Side-chain replacements in a minibinder against RsfS

A tryptophan stands out from a strand of our target, the bacterial ribosomal silencing factor RsfS. The site around it includes acidic side chains, a serine-bearing loop and a helical stretch rich in aromatic rings. A 67-residue minibinder lays two helices across this surface. Every structure and binding outcome here comes from computational prediction, and none is measured.

Target sequence: MLELVRNSLEDDKAEDIVVIELAGKSSIADYMVIASGNSNRMVSAMSDHLLRGLKAAGMKSIIAEGKDRGDWVLVDAGDVVVHLFRPEVRAFYNLEKMWGLELPESAQPFASKEA

Starting binder: SALIRRLRRQAIRGAFREARRLARELQREAGPGAEGNPAFRERAPDTVNSTFQRKFSDFDAAVVRLQ

This is the structural model for those sequences.
């Protein structure tokens, strides 16, 4: 499952792919995957390609939400939960923070705070 | 079990929908150029993270209760 998701995102040239193992943190899934696309169309296309690949692998109940805007898309693949963002949206919401991670250097356009 | 799988999907979907709704509401309050608005930049991560944390924590607690 995880490798199928990772390969799909890599094939689509997703940026800053982060894989978070949820063992010991939550039983909601085995992994959370966070990645960026450079445009709303790219984010939506990545989600569509992922959904097709998951369905081809036999997944029965796949949830995808947020494709209409394409700035933040959720794909629930059961054992793996995937979040696809525009880079600026990813930085604003900083979902990695709830797991104790810092944003990748390339995903931190607003890393410094103003005094 | 089928109940746990359903609760899991509801928690994930609910967290996403609620977090997006609240984040959009904050963006509207911040106005045009919300990305540069200090109040939005400070509140948006906390709002999104707390929503996911609450939903996942509630699910984890429900799993314990159903065992």
């Amino acid at each position: 499952m995880l490798e199928l998701v990772r390969n799909s995102l890599e094939d689509d040239k997703a940026e800053d792919i982060v894989v978070i193992e949820l063992a010991g943190k939550s039983s909601i899934a085995d992994y959370m995957v966070i990645a960026s696309g450079n445009s709303n169309r790219m984010v939506s296309a990545m989600s569509d390609h992922l959904l097709r690949g998951l369905k081809a692998a036999g997944m029965k109940s796949i949830i995808a939400e947020g494709k209409d805007r394409g700035d933040w898309v959720l794909v629930d693949a059961g054992d793996v939960v995937v979040h696809l963002f525009r880079p600026e949206v990813r930085a604003f919401y900083n979902l990695e923070k709830m797991w104790g991670l810092e944003l990748p250097e390339s995903a931190q356009p607003f890393a410094s705070k103003e005094a | 079990s089928a109940l746990i799988r359903r609760l899991r999907r509801q928690a994930i979907r609910g967290a996403f929908r609620e977090a997006r709704r609240l984040a959009r509401e904050l963006q509207r309050e911040a106005g045009p150029g919300a990305e540069g608005n200090p109040a939005f930049r400070e509140r948006a991560p906390d709002t999104v993270n707390s929503t996911f944390q609450r939903k996942f924590s509630d699910f984890d607690a429900a799993v314990v209760r159903l065992q």

Each round alters the incumbent, the best design so far, and is judged against it.

1. Q: The binder's Phe16 lies against target Glu65, Gly66, Trp72, Val73 and Leu74, and its Ala19 touches Trp72. Would F16H with A19L be preferred over the incumbent? A: No, the incumbent is predicted to bind better. His16 hydrogen-bonds to the backbone of target Trp72 but leaves Gly66 and Val73, while Leu19 reaches target Trp72 and Tyr93. Contacts around target Phe92 also rearrange, suggesting a shifted fit that either replacement could cause.

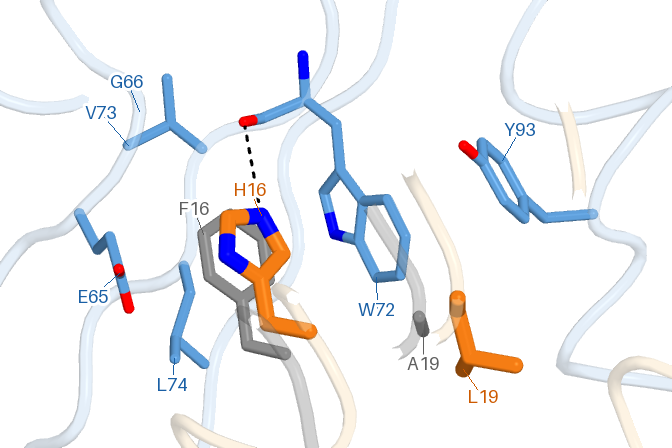
F16H and A19L, with old side chains in gray, new ones in orange, and target residues including Glu65, Trp72 and Tyr93 in blue. The close-ups each come from a single predicted structure, whose polar contacts are dashed; the text goes by what most predictions agree on, which may be fewer bonds.

2. Q: Binder Phe59 rests on target Ser27 and Ile28, and binder Asp60 hydrogen-bonds to target Ser26 and Ser27. Does F59V with D60G weaken or strengthen the association? A: It weakens the predicted association greatly. No reliable bound arrangement emerges, so there are no new contacts to inspect. Removing a ring and a hydrogen-bonding carboxylate together plausibly releases this target loop.

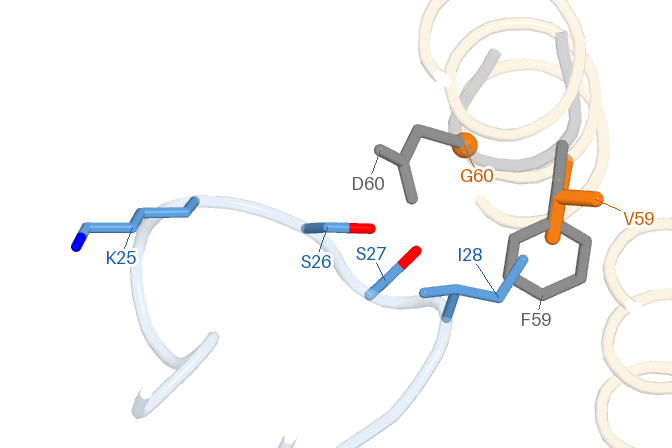
F59V and D60G beside target Lys25, Ser26, Ser27 and Ile28.

3. Q: Pro45, in the binder's second helix, touches target Phe92. How does P45S alter recognition of the target? A: Predicted recognition improves, and this variant becomes the incumbent. Ser45 sits against target Tyr93 and hydrogen-bonds to its backbone and to target Lys97, while binder Ala44 picks up Phe92. A small polar residue probably suits this spot because it can make bonds that proline cannot.

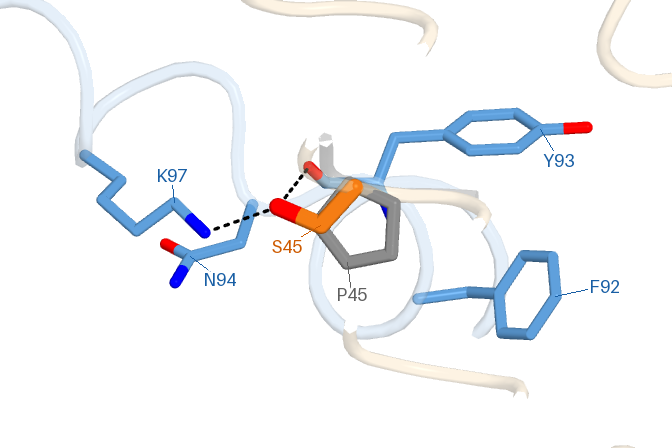
P45S with target Phe92, Tyr93, Asn94 and Lys97.

4. Q: Binder Arg8 forms a salt bridge with target Asp76, touches Ile28 and Gly78, and hydrogen-bonds to the Gly78 backbone. Binder Phe40 meets target Phe92. Judge R8L with F40Y: does binding drop? A: Yes, predicted binding drops steeply, and the binder cannot be placed with confidence. Leucine's inability to make arginine's polar bonds is a likely cause, though Tyr40 may contribute.

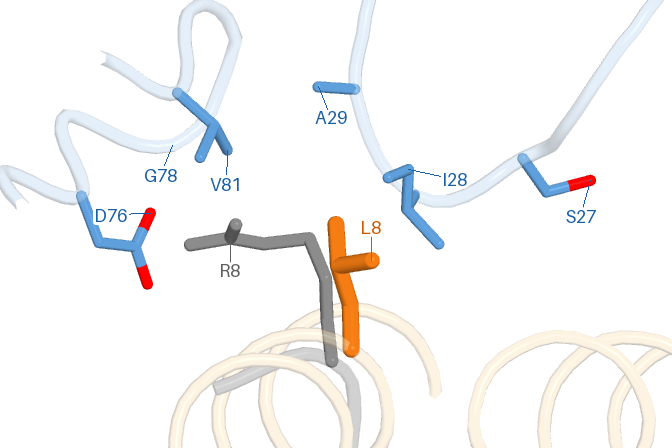
R8L near target Ile28, Asp76 and Gly78.

5. Q: In the incumbent, binder Phe16 covers target Glu65, Gly66, Trp72 and Leu74. A quick check on F16S: gain, loss, or wash? A: A predicted wash, so the incumbent stays. Ser16 keeps only Glu65, but binder Arg20 now hydrogen-bonds to the backbones of target Glu65 and Trp72. Those bonds may make up for the missing ring.

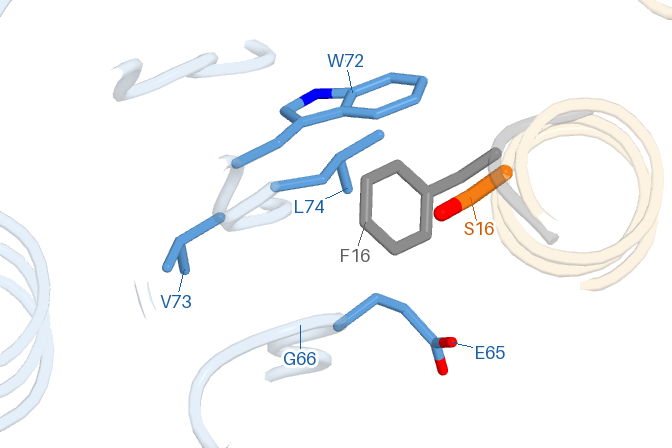
F16S facing target Glu65, Gly66, Trp72 and Leu74.

6. Q: Binder Phe59 leans on target Ser27 and Ile28. Would F59I be preferred for engaging the target? A: No, the incumbent is expected to bind better. Ile59 touches only Ile28, and binder Arg8 gives up target Asp76 and Gly78 for the Ser27 backbone, leaving binder Arg9 to pair with Asp76. The shorter, branched side chain seems to change how both helices sit against the loop.

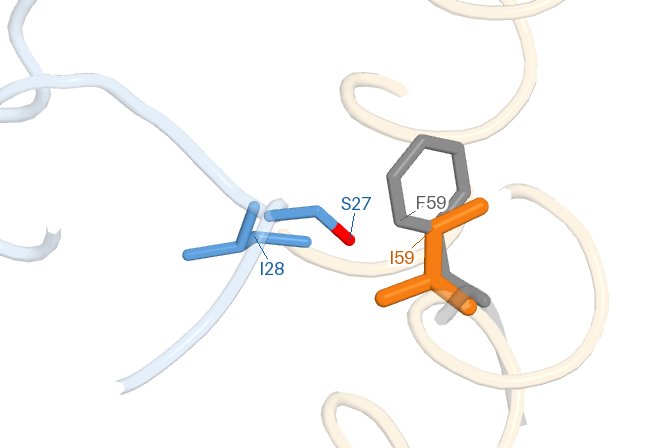
F59I next to target Ser27 and Ile28.

7. Q: Binder Arg8 engages target Ile28, Asp76 and Gly78, while binder Arg17 pairs with target Glu65. Does R8K with R17H weaken or strengthen the association? A: It weakens it, by prediction. Lys8 keeps the Asp76 salt bridge and bonds to the Ile28 and Gly78 backbones, but no longer nestles against Gly78. His17 offers Glu65 a hydrogen bond in place of a salt bridge. Either lysine's smaller tip or the lost charge at position 17 could be responsible.

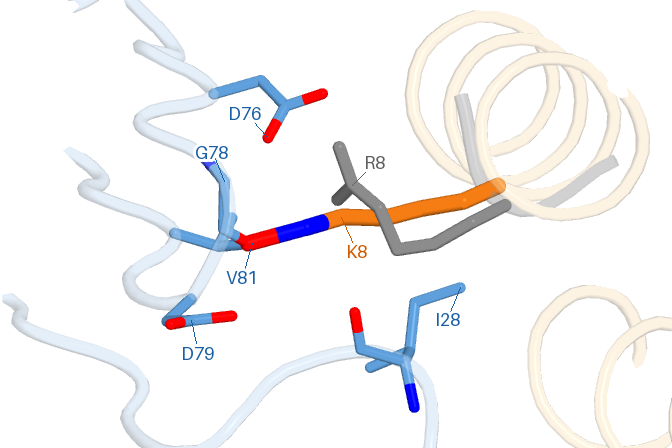
R8K among target Ile28, Asp76, Gly78 and Asp79.

8. Q: Binder Arg24 touches the like-charged target Arg69, and binder Phe52 sits among target Trp72, His83, Leu95 and Met98. How does R24F with F52L alter recognition? A: Modelled recognition worsens. Phe24 only grazes Arg69, and Leu52 keeps Leu95 and Met98 but loses Trp72 and His83. Since removing a repulsion should help, an underfilled pocket is the likelier culprit, although neither replacement is tested alone.

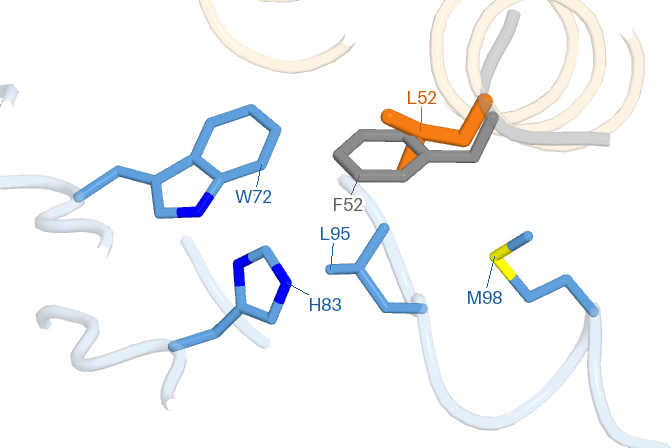
F52L with target Trp72, His83, Leu95 and Met98.

9. Q: Binder Arg8 lies along target Ile28 while bonding to Asp76 and the Gly78 backbone. Judge R8M: does binding drop? A: Yes, computed binding drops sharply. Met8 retains only Ile28, and binder Arg9 loses target Ile63. This lone replacement suggests that a long, flexible side chain is not enough here without a charged, hydrogen-bonding tip.

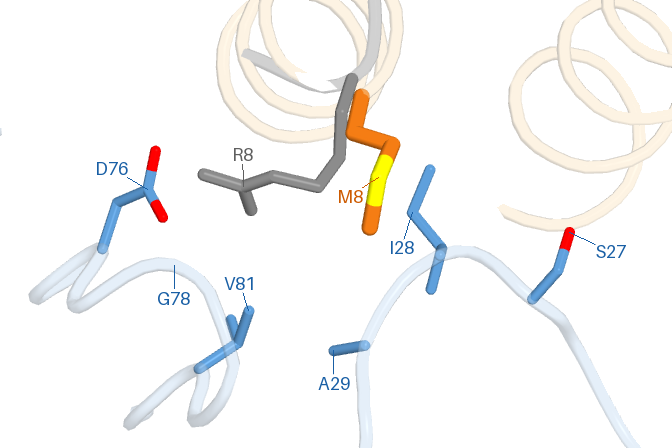
R8M beside target Ile28, Asp76 and Gly78.

10. Q: Binder Asp46 makes a salt bridge with target Lys97. Is D46Y a gain, a loss, or a wash? A: A wash in predicted binding, and Asp46 stays. Tyr46 finds no lasting contact with the target. The salt bridge apparently adds little, as is common when water competes for both charges.

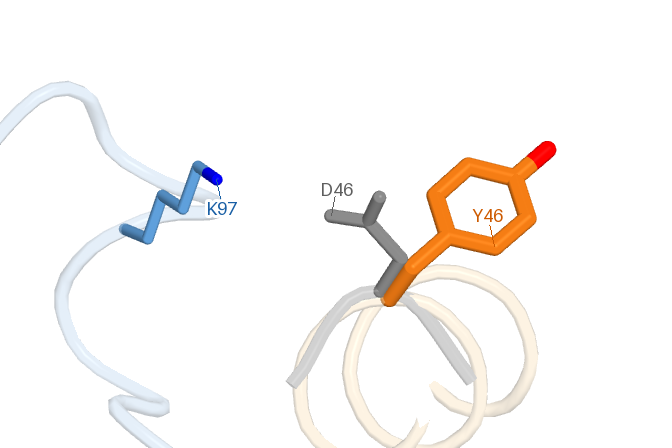
D46Y and target Lys97.

11. Q: Binder Arg24 sits against target Arg69, and binder Phe56 contacts target Ile28, Met32 and Trp99. Would R24D with F56Y be preferred over the incumbent? A: Yes, it is predicted to bind better, and both replacements carry forward. Asp24 forms a salt bridge with Arg69, which binder Arg20 now touches too, while Tyr56 keeps the old ring's partners. Turning repulsion into attraction is the natural explanation, but a contribution from tyrosine cannot be excluded.

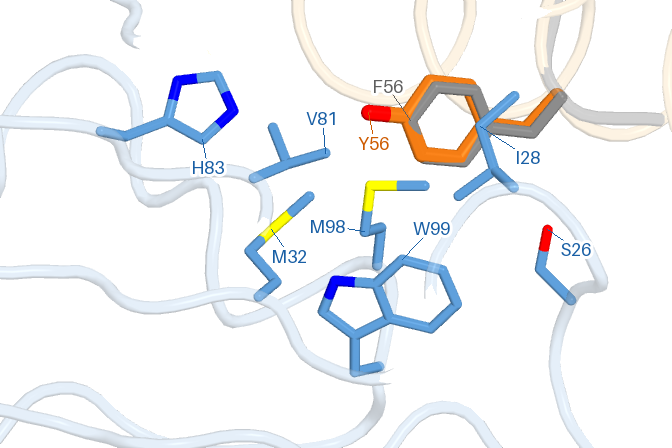
F56Y amid target Ile28, Met32, Met98 and Trp99.

12. Q: Binder Phe16 spans target Glu65, Gly66, Trp72 and Leu74, and binder Phe52 meets target Trp72, His83, Leu95 and Met98. Does F16L with F52Y weaken or strengthen the association? A: The modelled association weakens. Leu16 retains only Glu65 and Trp72, Tyr52 hydrogen-bonds to His83, and binder Ser45 loses its bond to the backbone of target Tyr93. Because position 16 tolerates serine, suspicion falls on the added hydroxyl in a largely nonpolar pocket, without proof.

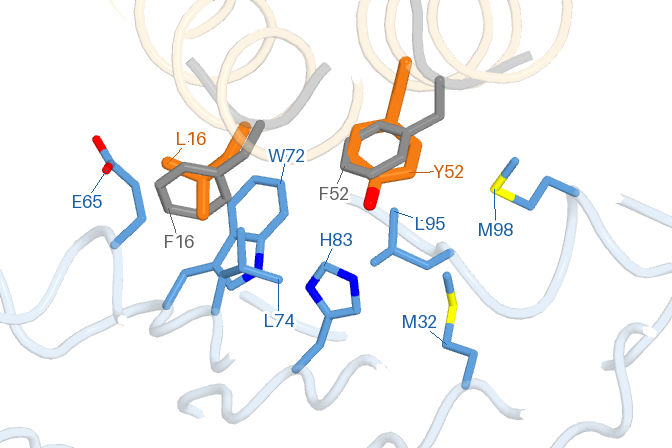
F16L and F52Y with target Glu65, Trp72, His83 and Met98.

13. Q: Binder Arg13 touches target Ile63 and pairs with Glu65, while binder Asp46 pairs with target Lys97. How does R13H with D46E alter recognition? A: Predicted recognition is essentially unchanged, and neither replacement is kept. His13 contacts target Ile63 and Leu74 and hydrogen-bonds to Glu65 and Asp76, whereas Glu46 has no stable partner. The new hydrogen bonds may roughly balance the lost salt bridges.

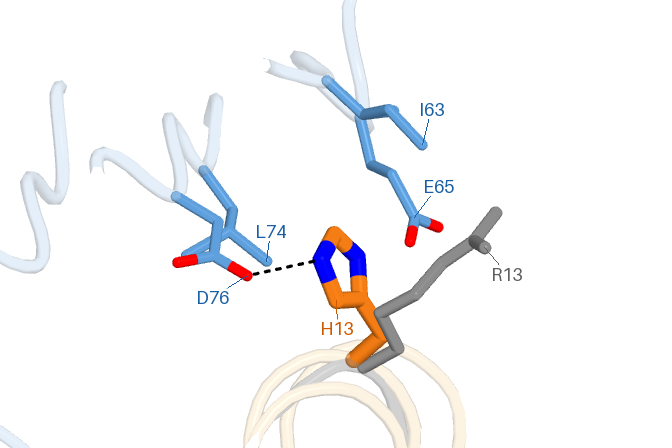
R13H facing target Ile63, Glu65, Leu74 and Asp76.

14. Q: Binder Arg8 bonds to target Asp76 and the backbones of Ile28 and Gly78, and binder Asp60 bonds to target Ser26 and the Ser27 backbone. Judge R8G with D60V: does binding drop? A: Yes, the predicted drop is large. Gly8 merely brushes Ile28 and Val60 makes no consistent contact, although binder Arg5 finds target Asp79. The lost polar bonds probably explain the result, and glycine may also loosen the helix, but the two replacements' shares are unknown.

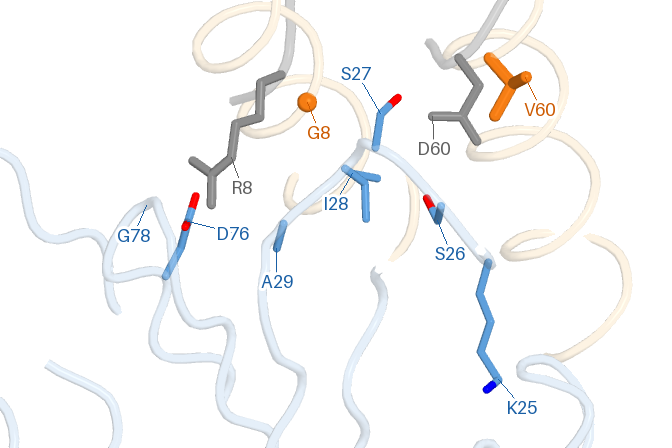
R8G and D60V near target Ser26, Ser27, Ile28 and Asp76.

15. Q: Binder Arg8 holds target Ile28, Asp76 and Gly78, while Glu35, in the binder's loop, touches target Phe92. A quick check on R8E with E35Y: gain, loss, or wash? A: A predicted loss. Glu8 scarcely reaches target Ser27 and Ile28, and its charge is presumably unwelcome near Asp76. Tyr35 spreads over target Glu88, Val89 and Phe92, which might cushion the loss.

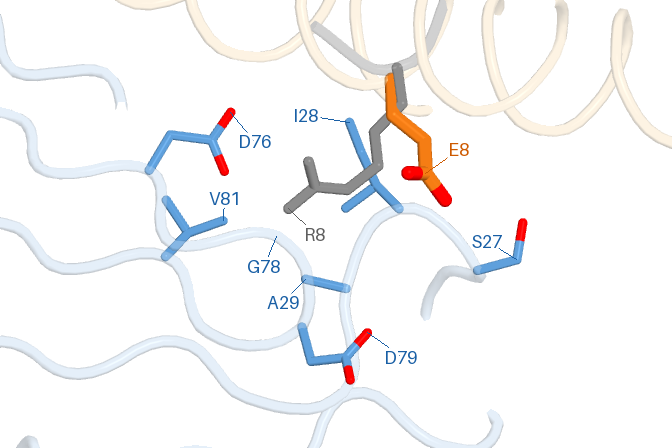
R8E with target Ser27, Ile28, Asp76 and Asp79.

16. Q: Binder Ala44 touches target Phe92, and binder Asn49 hydrogen-bonds to the backbones of target Tyr93, Asn94 and Met98. Would A44V with N49V be preferred over the incumbent? A: Yes, it is predicted to bind far better and becomes the incumbent. Val44 covers Phe92 and Tyr93, and Val49 lies against target Lys97 and Met98. Binder Gln27 and Tyr56 also reach target Phe92 and Met98, respectively. Closer nonpolar packing seems to outweigh the lost hydrogen bonds, with the credit belonging to the pair.

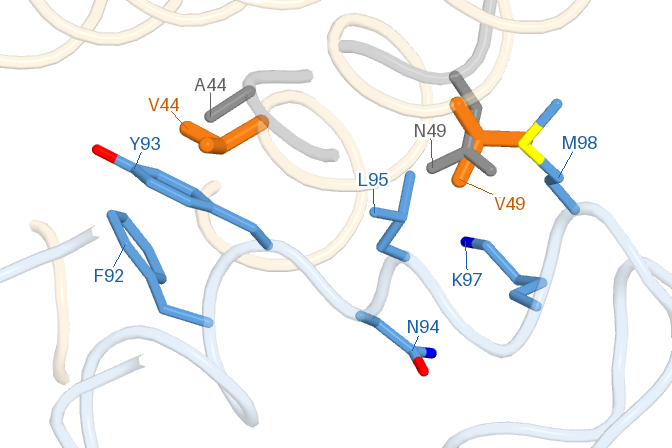
A44V and N49V against target Phe92, Tyr93, Lys97 and Met98.

17. Q: Binder Arg17 touches and pairs with target Glu65, and binder Ser45 rests on target Tyr93 while hydrogen-bonding to Lys97. Does R17K with S45W weaken or strengthen the association? A: It weakens the predicted association greatly. Lys17 keeps the salt bridge. Trp45 bonds to the backbones of target Tyr93 and Asn94 and presses on Asn94 and Lys97, while binder Asp46 and Val49 both lose Lys97. Crowding by the bulky indole is a plausible cause, though its effect is not isolated.

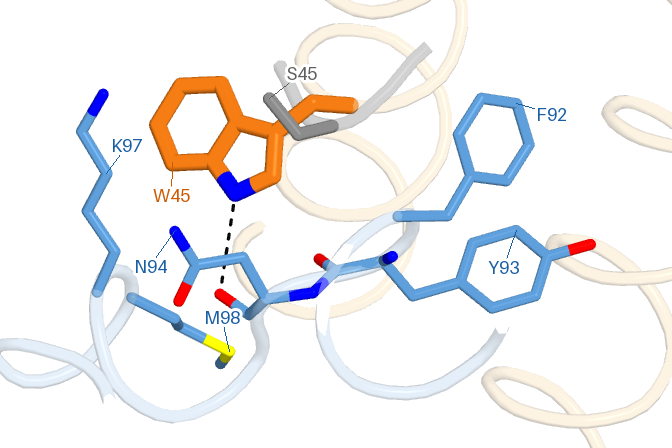
S45W beside target Tyr93, Asn94 and Lys97.

The best design in this series is that of round 16, which carries R24D, A44V, P45S, N49V and F56Y. It is predicted to bind far better than the start, with a confidently modelled interface.

Final binder: SALIRRLRRQAIRGAFREARRLADELQREAGPGAEGNPAFRERVSDTVVSTFQRKYSDFDAAVVRLQ

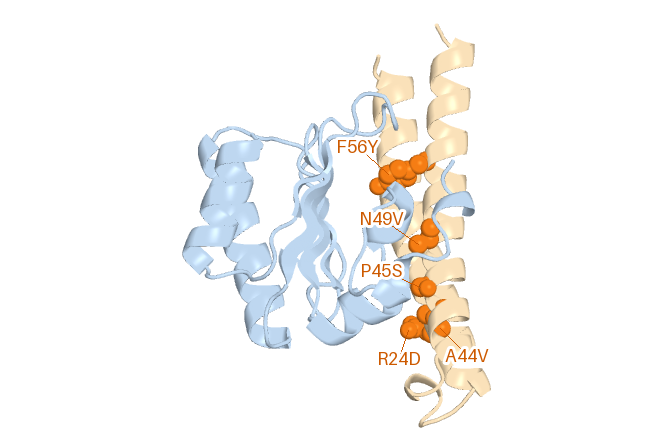
The whole final complex, with the target in pale blue, the binder in pale orange and side chains that differ from the start as orange spheres.

So what does RsfS want from a binder? The predictions favor arginine at binder position 8, facing target Asp76 and the nearby loop backbones, and every variant without it fares worse. They favor phenylalanine at 59 against target Ile28. On the evidence of paired replacements, they also favor aspartate at 60 for target Ser26 and Ser27, and phenylalanine at 52 beside target Trp72 and His83.

Along the target stretch from Phe92 to Met98, the predictions favor a small polar serine at binder position 45, flanked by valines at 44 and 49. Aspartate at 24, opposite target Arg69, does well in company with tyrosine at 56. Binder positions 13 and 46 appear more forgiving, and 16 accepts serine, though histidine and leucine there both belong to losing pairs. The predictions argue against removing the positive charge at 8, shrinking the rings at 52 or 59, stripping the hydrogen bonds from 60, and putting a bulky side chain at 45.